A binder for this site on the phosphocarrier protein HPr has to deal with mixed chemistry: exposed leucine and methionine side chains lie beside a charged arginine and loops with polar backbone groups. Covering nonpolar surface is generally favorable, whereas burying a polar group carries a cost unless it finds a partner.

The target sequence: MIGRSVTIGDPLGVHARAAALLARTAGRFKSSVWLSCHDGRASLTNQLRVMALGIGPGDEVLVLADGIDEDEALEAVAAQLGLRIDPSNG

The starting design, a 90-residue minibinder: MSLEEKFQRDKRIAEEIARRVAKKNPRAGSLMGDFAPLFDEAYEQGISLEELGRLLRFQLNRLAANLDRYGIMPKEEFQRYIDEFFEKVK

Structure prediction before any mutation:
């Protein structure tokens, strides 16, 4: 299991579209991927719990990956969190 | 009405309202419409409509503030659609 902290730059935070996209990204891998924020934790496969974390812009989120392909899973999810769609990018 | 039918009815109401928002503001309507699949997720996970409603109220209010902050749609205008949704799903 490995982890990486990511600061959320997306002006909408981890909203419904972001949570759905993160779930799709994590689903490409065999590893379990989790977000930890605000003293809560959620698997990316549970979009409702991810949204319940209340992750907003500027929050620091710990991304955790555990599995045979954990390095690749962590990198893909962390990169996606850093590339979050803003309203101007459409 | 079965529980499944109640979830699908509320999902359709959310979709319909999101389409109306999209006529005025395609970006706001798309972001609102991203909540509709959560009805399917909540039903499958055994999460009640009451619990889903609390999550949706929190997340839609955050969306309203962010749409205004970024000049996409006035908060009070988007809030009217949020209020309509919760009135219709009573």
């Amino acid at each position: 299991m490995i982890g990486r902290s990511v600061t959320i730059g997306d002006p909408l935070g981890v909203h419904a579209r972001a949570a759905a996209l993160l779930a799709r990204t994590a689903g490409r891998f065999k590893s379990s991927v989790w977000l930890s924020c605000h003293d809560g934790r959620a698997s990316l496969t549970n979009q409702l719990r991810v949204m319940a974390l209340g992750i907003g812009p500027g929050d620091e989120v710990l991304v955790l990956a555990d599995g045979i392909d954990e390095d690749e899973a962590l990198e893909a999810v962390a990169a996606q969190l850093g590339l979050r769609i803003d309203p101007s990018n459409g | 009405m079965s529980l499944e039918e109640k979830f699908q009815r509320d999902k359709r109401i959310a979709e319909e309202i999101a389409r109306r928002v999209a006529k005025k503001n395609p970006r706001a309507g798309s972001l609102m419409g991203d909540f509709a699949p959560l009805f399917d997720e909540a039903y499958e996970q055994g999460i009640s409509l009451e619990e889903l409603g609390r999550l949706l109220r929190f997340q839609l209010n955050r969306l309203a503030a962010n749409l205004d902050r970024y000049g996409i749609m006035p908060k009070e205008e988007f809030q009217r659609y949020i209020d309509e949704f919760f009135e219709k799903v009573k």

All structures and binding effects here came from computation, not measurement. At the start, the binder's second helix lay against target Ala16, Arg17, Leu48 and Met51, while its third ran from target Met51 to the loop holding Pro11 and Leu12. Mutations always refer to the binder, and each trial was made from and compared with the working design, the best up to that point.

## Trial 1: R27K

If tested, R27K in helix 2 should come out level with the starting design. Arginine had only grazed target Pro87 and Ser88, whereas lysine hydrogen-bonded to the Ser88 backbone and lay along Ser88 to Gly90. Contacts with this possibly mobile chain end may be worth little, and the binder kept Arg27.

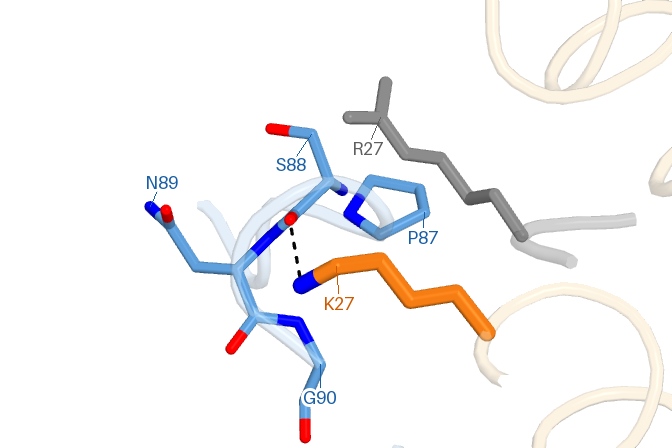
R27K beside target Pro87 to Gly90, with the old side chain gray, the new one orange and target residues blue. Dashes in these pictures mark polar contacts in a single prediction; the description keeps to bonds found in a majority of the models.

## Trial 2: R69L

The predicted outcome of R69L, in helix 3, was essentially no change. Neither side chain held a steady contact with the target. Binder Leu63 and Asn66 gained contacts with target Leu12 and Pro11, respectively, without evident benefit, and the mutation was dropped.

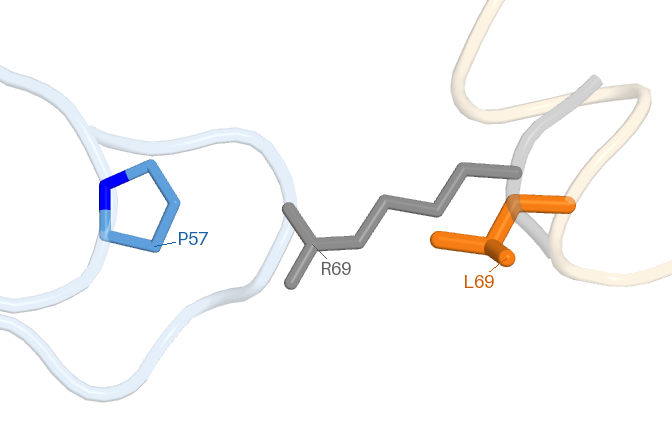
R69L, shown with target Pro57.

## Trial 3: Q59Y

The Q59Y variant was predicted to bind better. In helix 3, glutamine had rested on target Met51 and hydrogen-bonded to its backbone. Tyrosine kept these contacts, added a bond to the target's Val14 backbone and packed against His15, while binder Arg62 and Leu63 settled on target Leu12. The long, hydroxyl-tipped ring probably bridged the site better. Q59Y entered the working design.

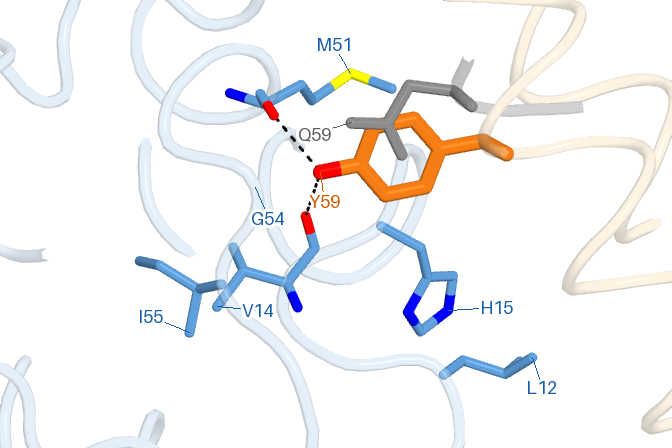
Q59Y among target Leu12, Val14, His15 and Met51.

## Trial 4: R27E and Q45E

For the binder carrying R27E and Q45E, both in helix 2, modelled association was disfavored. Glu27 packed against target Pro87, which arginine had only brushed, but Glu45 lost glutamine's hydrogen bond to target Asn46. That loss or the added negative charge may have outweighed new contacts with target Gln47 and Ala52. Neither mutation was kept.

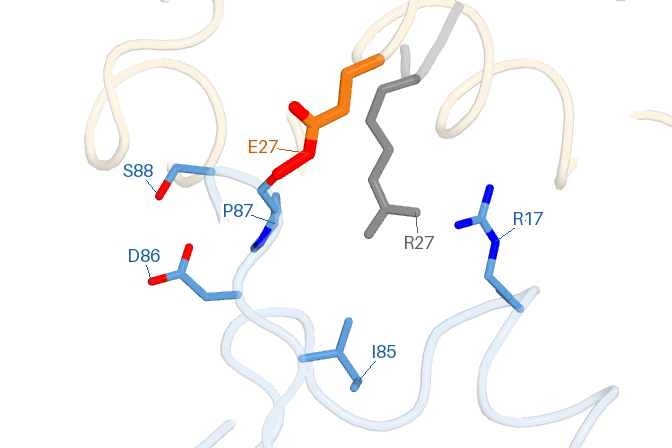
R27E with target Arg17 and Ile85 to Ser88.

## Trial 5: L55S and R62E

The variant with L55S and R62E, both in helix 3, was a far weaker binder in the prediction. Leu55 had covered target Met51, and Arg62 had hydrogen-bonded to the backbone of target Leu12 and Ile55. Serine offers little nonpolar surface and glutamate cannot donate such bonds, so either could be responsible. The variant could not be placed reliably and was set aside.

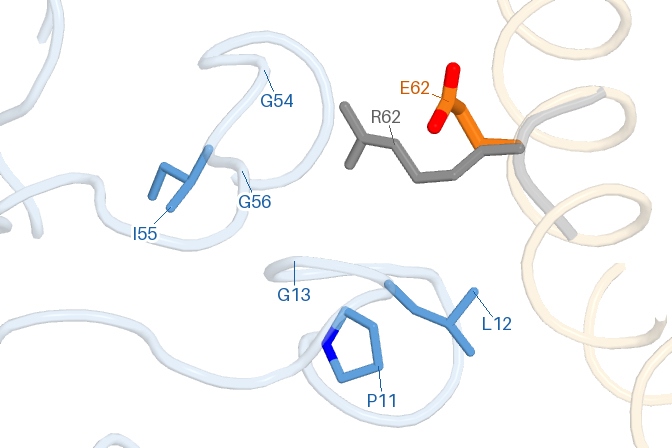
R62E laid onto the earlier design's pose, near target Leu12 and Ile55.

## Trial 6: L52A

L52A, in helix 3, would be expected to fall behind the working design. Leucine had made only glancing contact with target Leu48, and the variant had no dependable pose, so the contacts do not explain the loss. Leu52, which was retained, may support the binder's own fold.

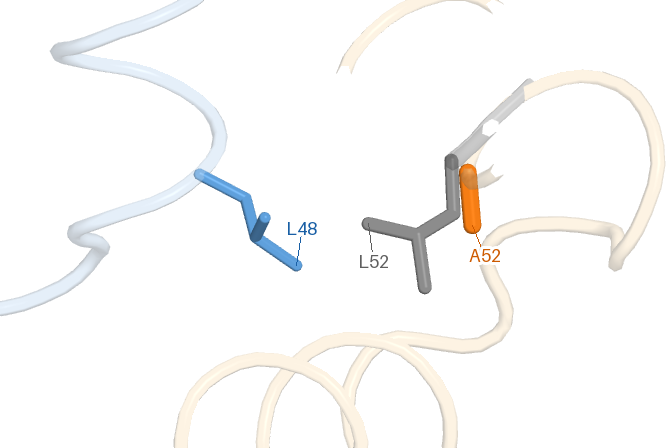
L52A laid onto the earlier design's pose, with target Leu48.

## Trial 7: E41L and N66Y

The computed outcome of E41L with N66Y was a large improvement. In helix 2, Leu41 kept glutamate's contact with target Leu48 and added Gln47. In helix 3, Tyr66 lay on target Pro11 and Leu12 as asparagine had, and also hydrogen-bonded to Asp86. Binder Phe35 lost target Met51, and binder Leu38 lost target Gln47. Better nonpolar coverage plausibly helped, though neither mutation was tried alone. Both were carried forward.

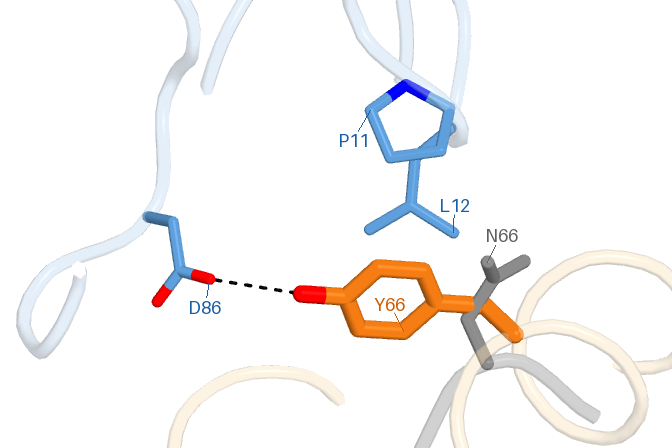
N66Y with target Pro11, Leu12 and Asp86.

## Trial 8: S30A and Y59A

With S30A and Y59A, the design was predicted to bind far worse. Ala30, in helix 2, lost serine's hydrogen bond to target Arg17, and Ala59 kept none of tyrosine's contacts with target Val14, His15 and Met51. Binder Arg62 also lost its bond to target Leu12. Trial 3 suggests that removing the tyrosine mattered, but the serine's share was not isolated. Both mutations were discarded.

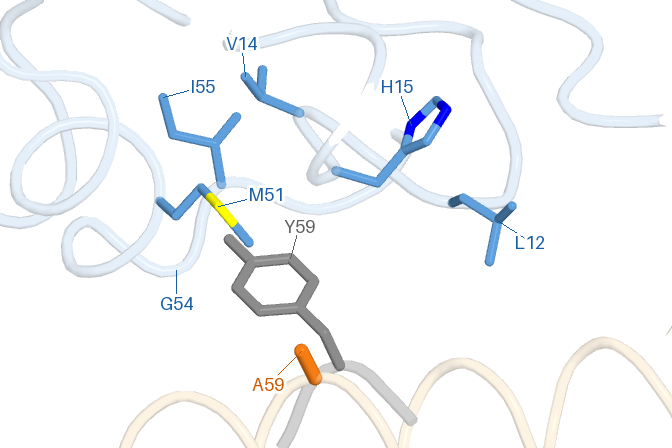
Y59A with target Val14, His15 and Met51.

## Trial 9: F35Y

For the binder carrying F35Y in helix 2, predicted association was favored over the working design. Phenylalanine had been touching only target Ala16, while tyrosine reached Met51 as well, and binder Ile47 gained contact with target Leu48. No hydrogen bond to the target appeared for the hydroxyl, so the benefit may lie in how the ring sat. F35Y was adopted.

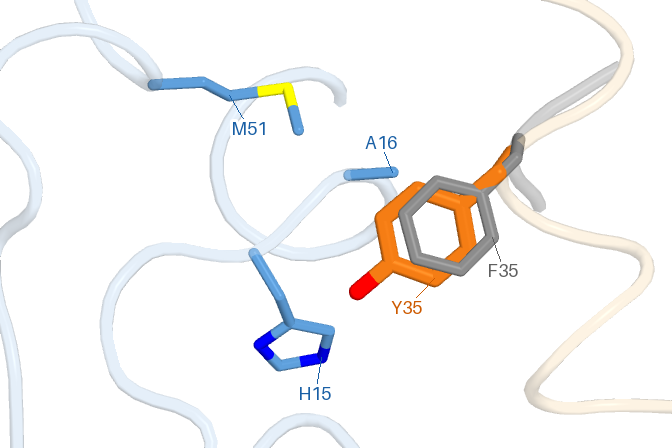
F35Y with target His15, Ala16 and Met51.

## Trial 10: Q45S

The Q45S variant was about the same as the working design in computed binding. By now Gln45 only skimmed target Asn46 and Leu48, and serine made no lasting contact, so there was apparently little to lose. The glutamine stayed.

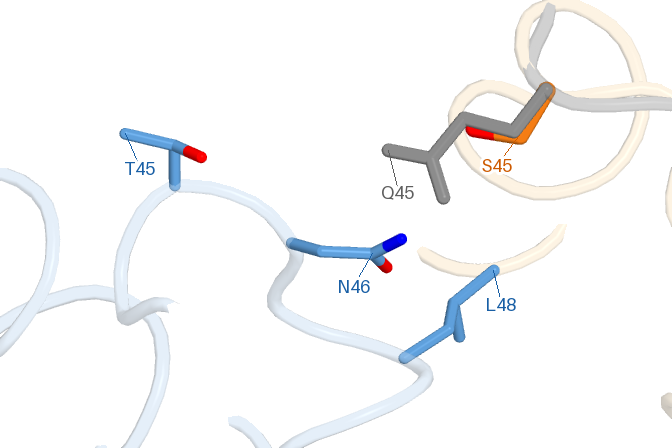
Q45S near target Thr45, Asn46 and Leu48.

## Trial 11: L55Y and Y59M

If tested together, L55Y and Y59M should come out far behind the working design. Leu55 had rested on target Met51 and Ala52, where tyrosine may be too bulky, and methionine lacks the hydroxyl with which Tyr59 could bond to the target backbone. With no trustworthy pose for the variant, both explanations are tentative. Neither mutation was retained.

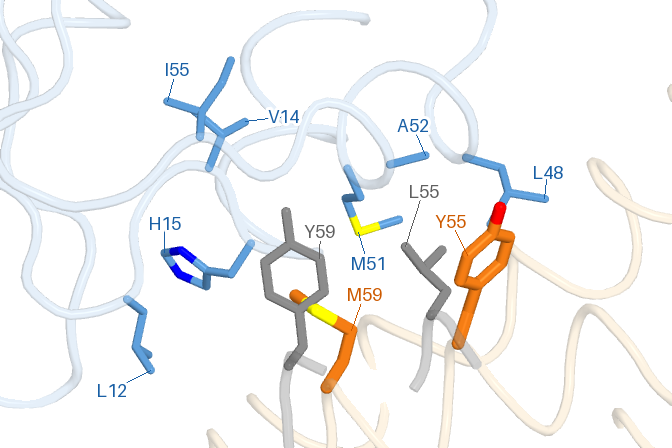
Y59M and L55Y with target Val14, His15, Met51 and Ala52.

## Trial 12: I47F

I47F, in the loop between helices 2 and 3, left predicted engagement about unchanged. Phenylalanine kept isoleucine's contact with target Leu48 and extended to Arg49. The extra reach apparently added little, and the binder kept Ile47.

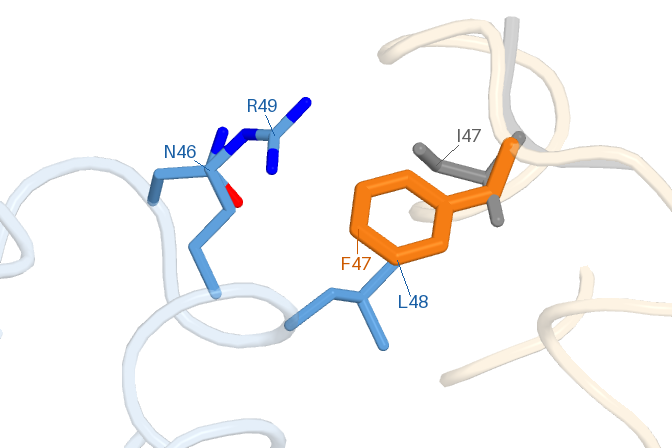
I47F beside target Asn46, Leu48 and Arg49.

## Trial 13: Y66R

The Y66R variant bound far worse in the model. Arginine still lay against target Pro11 and Leu12, but a flexible, charged chain probably suits that nonpolar patch less well than a ring. Elsewhere, binder Asp34 left target Arg17, and binder Arg62 lost its bond to the target's Leu12 backbone. Tyr66 remained.

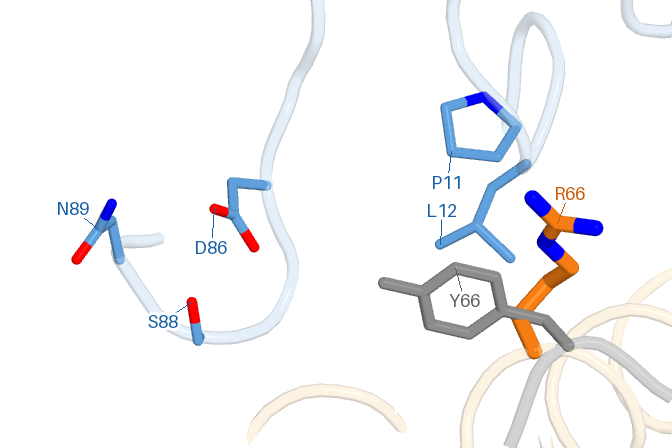
Y66R with target Pro11, Leu12 and Asp86.

## Trial 14: D34K

With D34K in helix 2, computed association was strongly disfavored. Aspartate had sat against target Arg17, whereas lysine contacted Gly90 and hydrogen-bonded to the Ser88 backbone, plausibly repelled by the arginine's like charge. Binder Tyr35 and Leu63 also came off target Met51 and Leu12, respectively. The mutation was rejected.

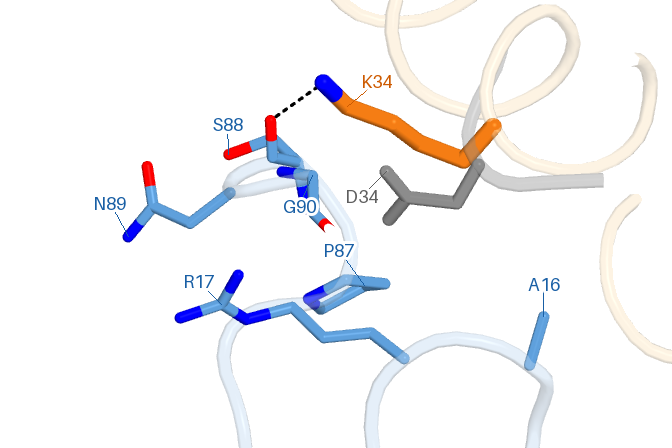
D34K with target Arg17, Ser88 and Gly90.

## Trial 15: L38D

The L38D variant was predicted to be a much weaker binder. From helix 2, leucine had covered target Leu48 and Met51, while aspartate held no stable contact. Binder Tyr35 shifted to target Leu12 and His15, and both it and binder Leu55 lost target Met51. The cost of burying a charge on nonpolar surface probably drove this rearrangement. Leu38 was kept.

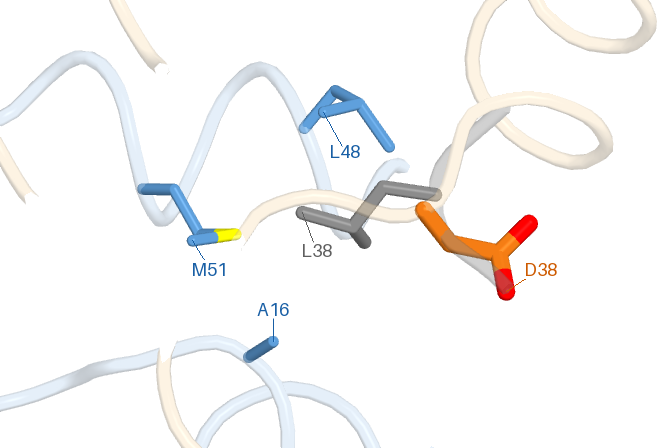
L38D with target Ala16, Leu48 and Met51.

## Trial 16: L41Q

L41Q would be expected to finish level with the working design. Like leucine, glutamine packed against target Gln47 and Leu48, and it added a hydrogen bond to Gln47. The position thus seemed to accept an uncharged side chain of either polarity, hinting that trial 7 did not depend on leucine specifically. Leu41 stayed.

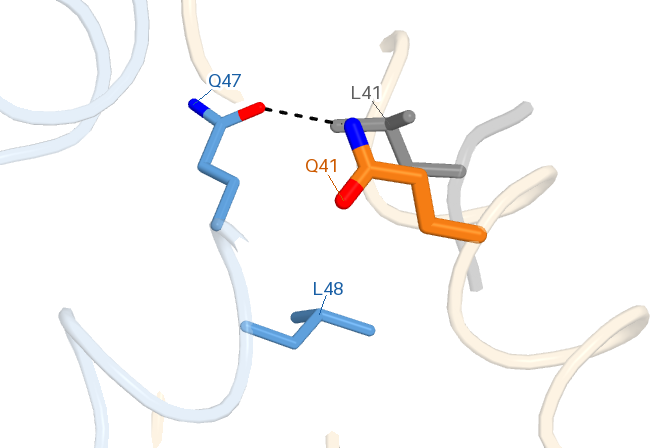
L41Q beside target Gln47 and Leu48.

## Trial 17: R27Q and R62H

The modelled outcome of R27Q with R62H was a large loss. Gln27 gave up arginine's contact with target Ser88. His62 scarcely reached target Leu12 and lacked arginine's backbone bonds to Leu12 and Ile55. The shorter reach at binder position 62 is a plausible cause, though the mutations were not separated. Neither was adopted.

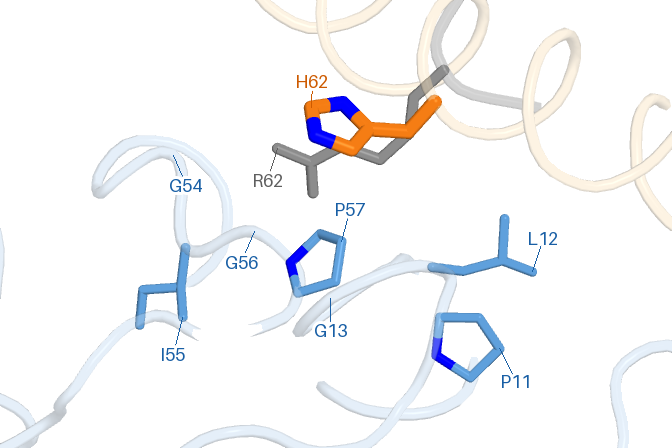
R62H with target Pro11 to Gly13 and Gly54 to Pro57.

## The final design and what the target favors

The best design overall came from trial 9 and carried F35Y, E41L, Q59Y and N66Y. It was predicted to bind far better than the start, with a confidently modelled interface.

Its sequence: MSLEEKFQRDKRIAEEIARRVAKKNPRAGSLMGDYAPLFDLAYEQGISLEELGRLLRFYLNRLAAYLDRYGIMPKEEFQRYIDEFFEKVK

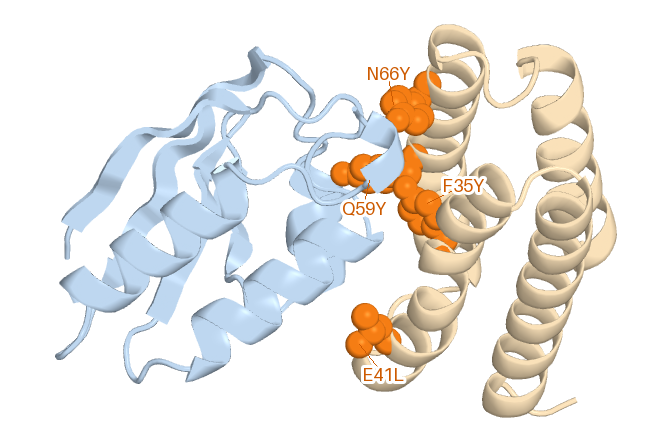
The final complex, with the target pale blue, the binder pale orange and side chains that differ from the start as orange spheres.

The predictions favored nonpolar cover for target Leu48 and Met51, centered on binder Leu38 and Leu55, with Tyr35 spanning target Ala16 and Met51. Along the target's loops, they favored long hydrogen-bond donors, binder Tyr59 and Arg62, and an aromatic ring at binder position 66 over target Pro11 and Leu12. Opposite target Arg17, aspartate at position 34 fared much better than lysine. Evidence for binder positions 55 and 62 came only from paired mutations.

Binder position 41 accepted leucine or glutamine, and single substitutions at 27, 45, 47 and 69 made little difference, even when they added contacts. The predictions argued against putting charge on the nonpolar patches, facing target Arg17 with a positive side chain, shortening the donors that reach the target backbone, or trimming binder Leu52 merely because it hardly meets the target.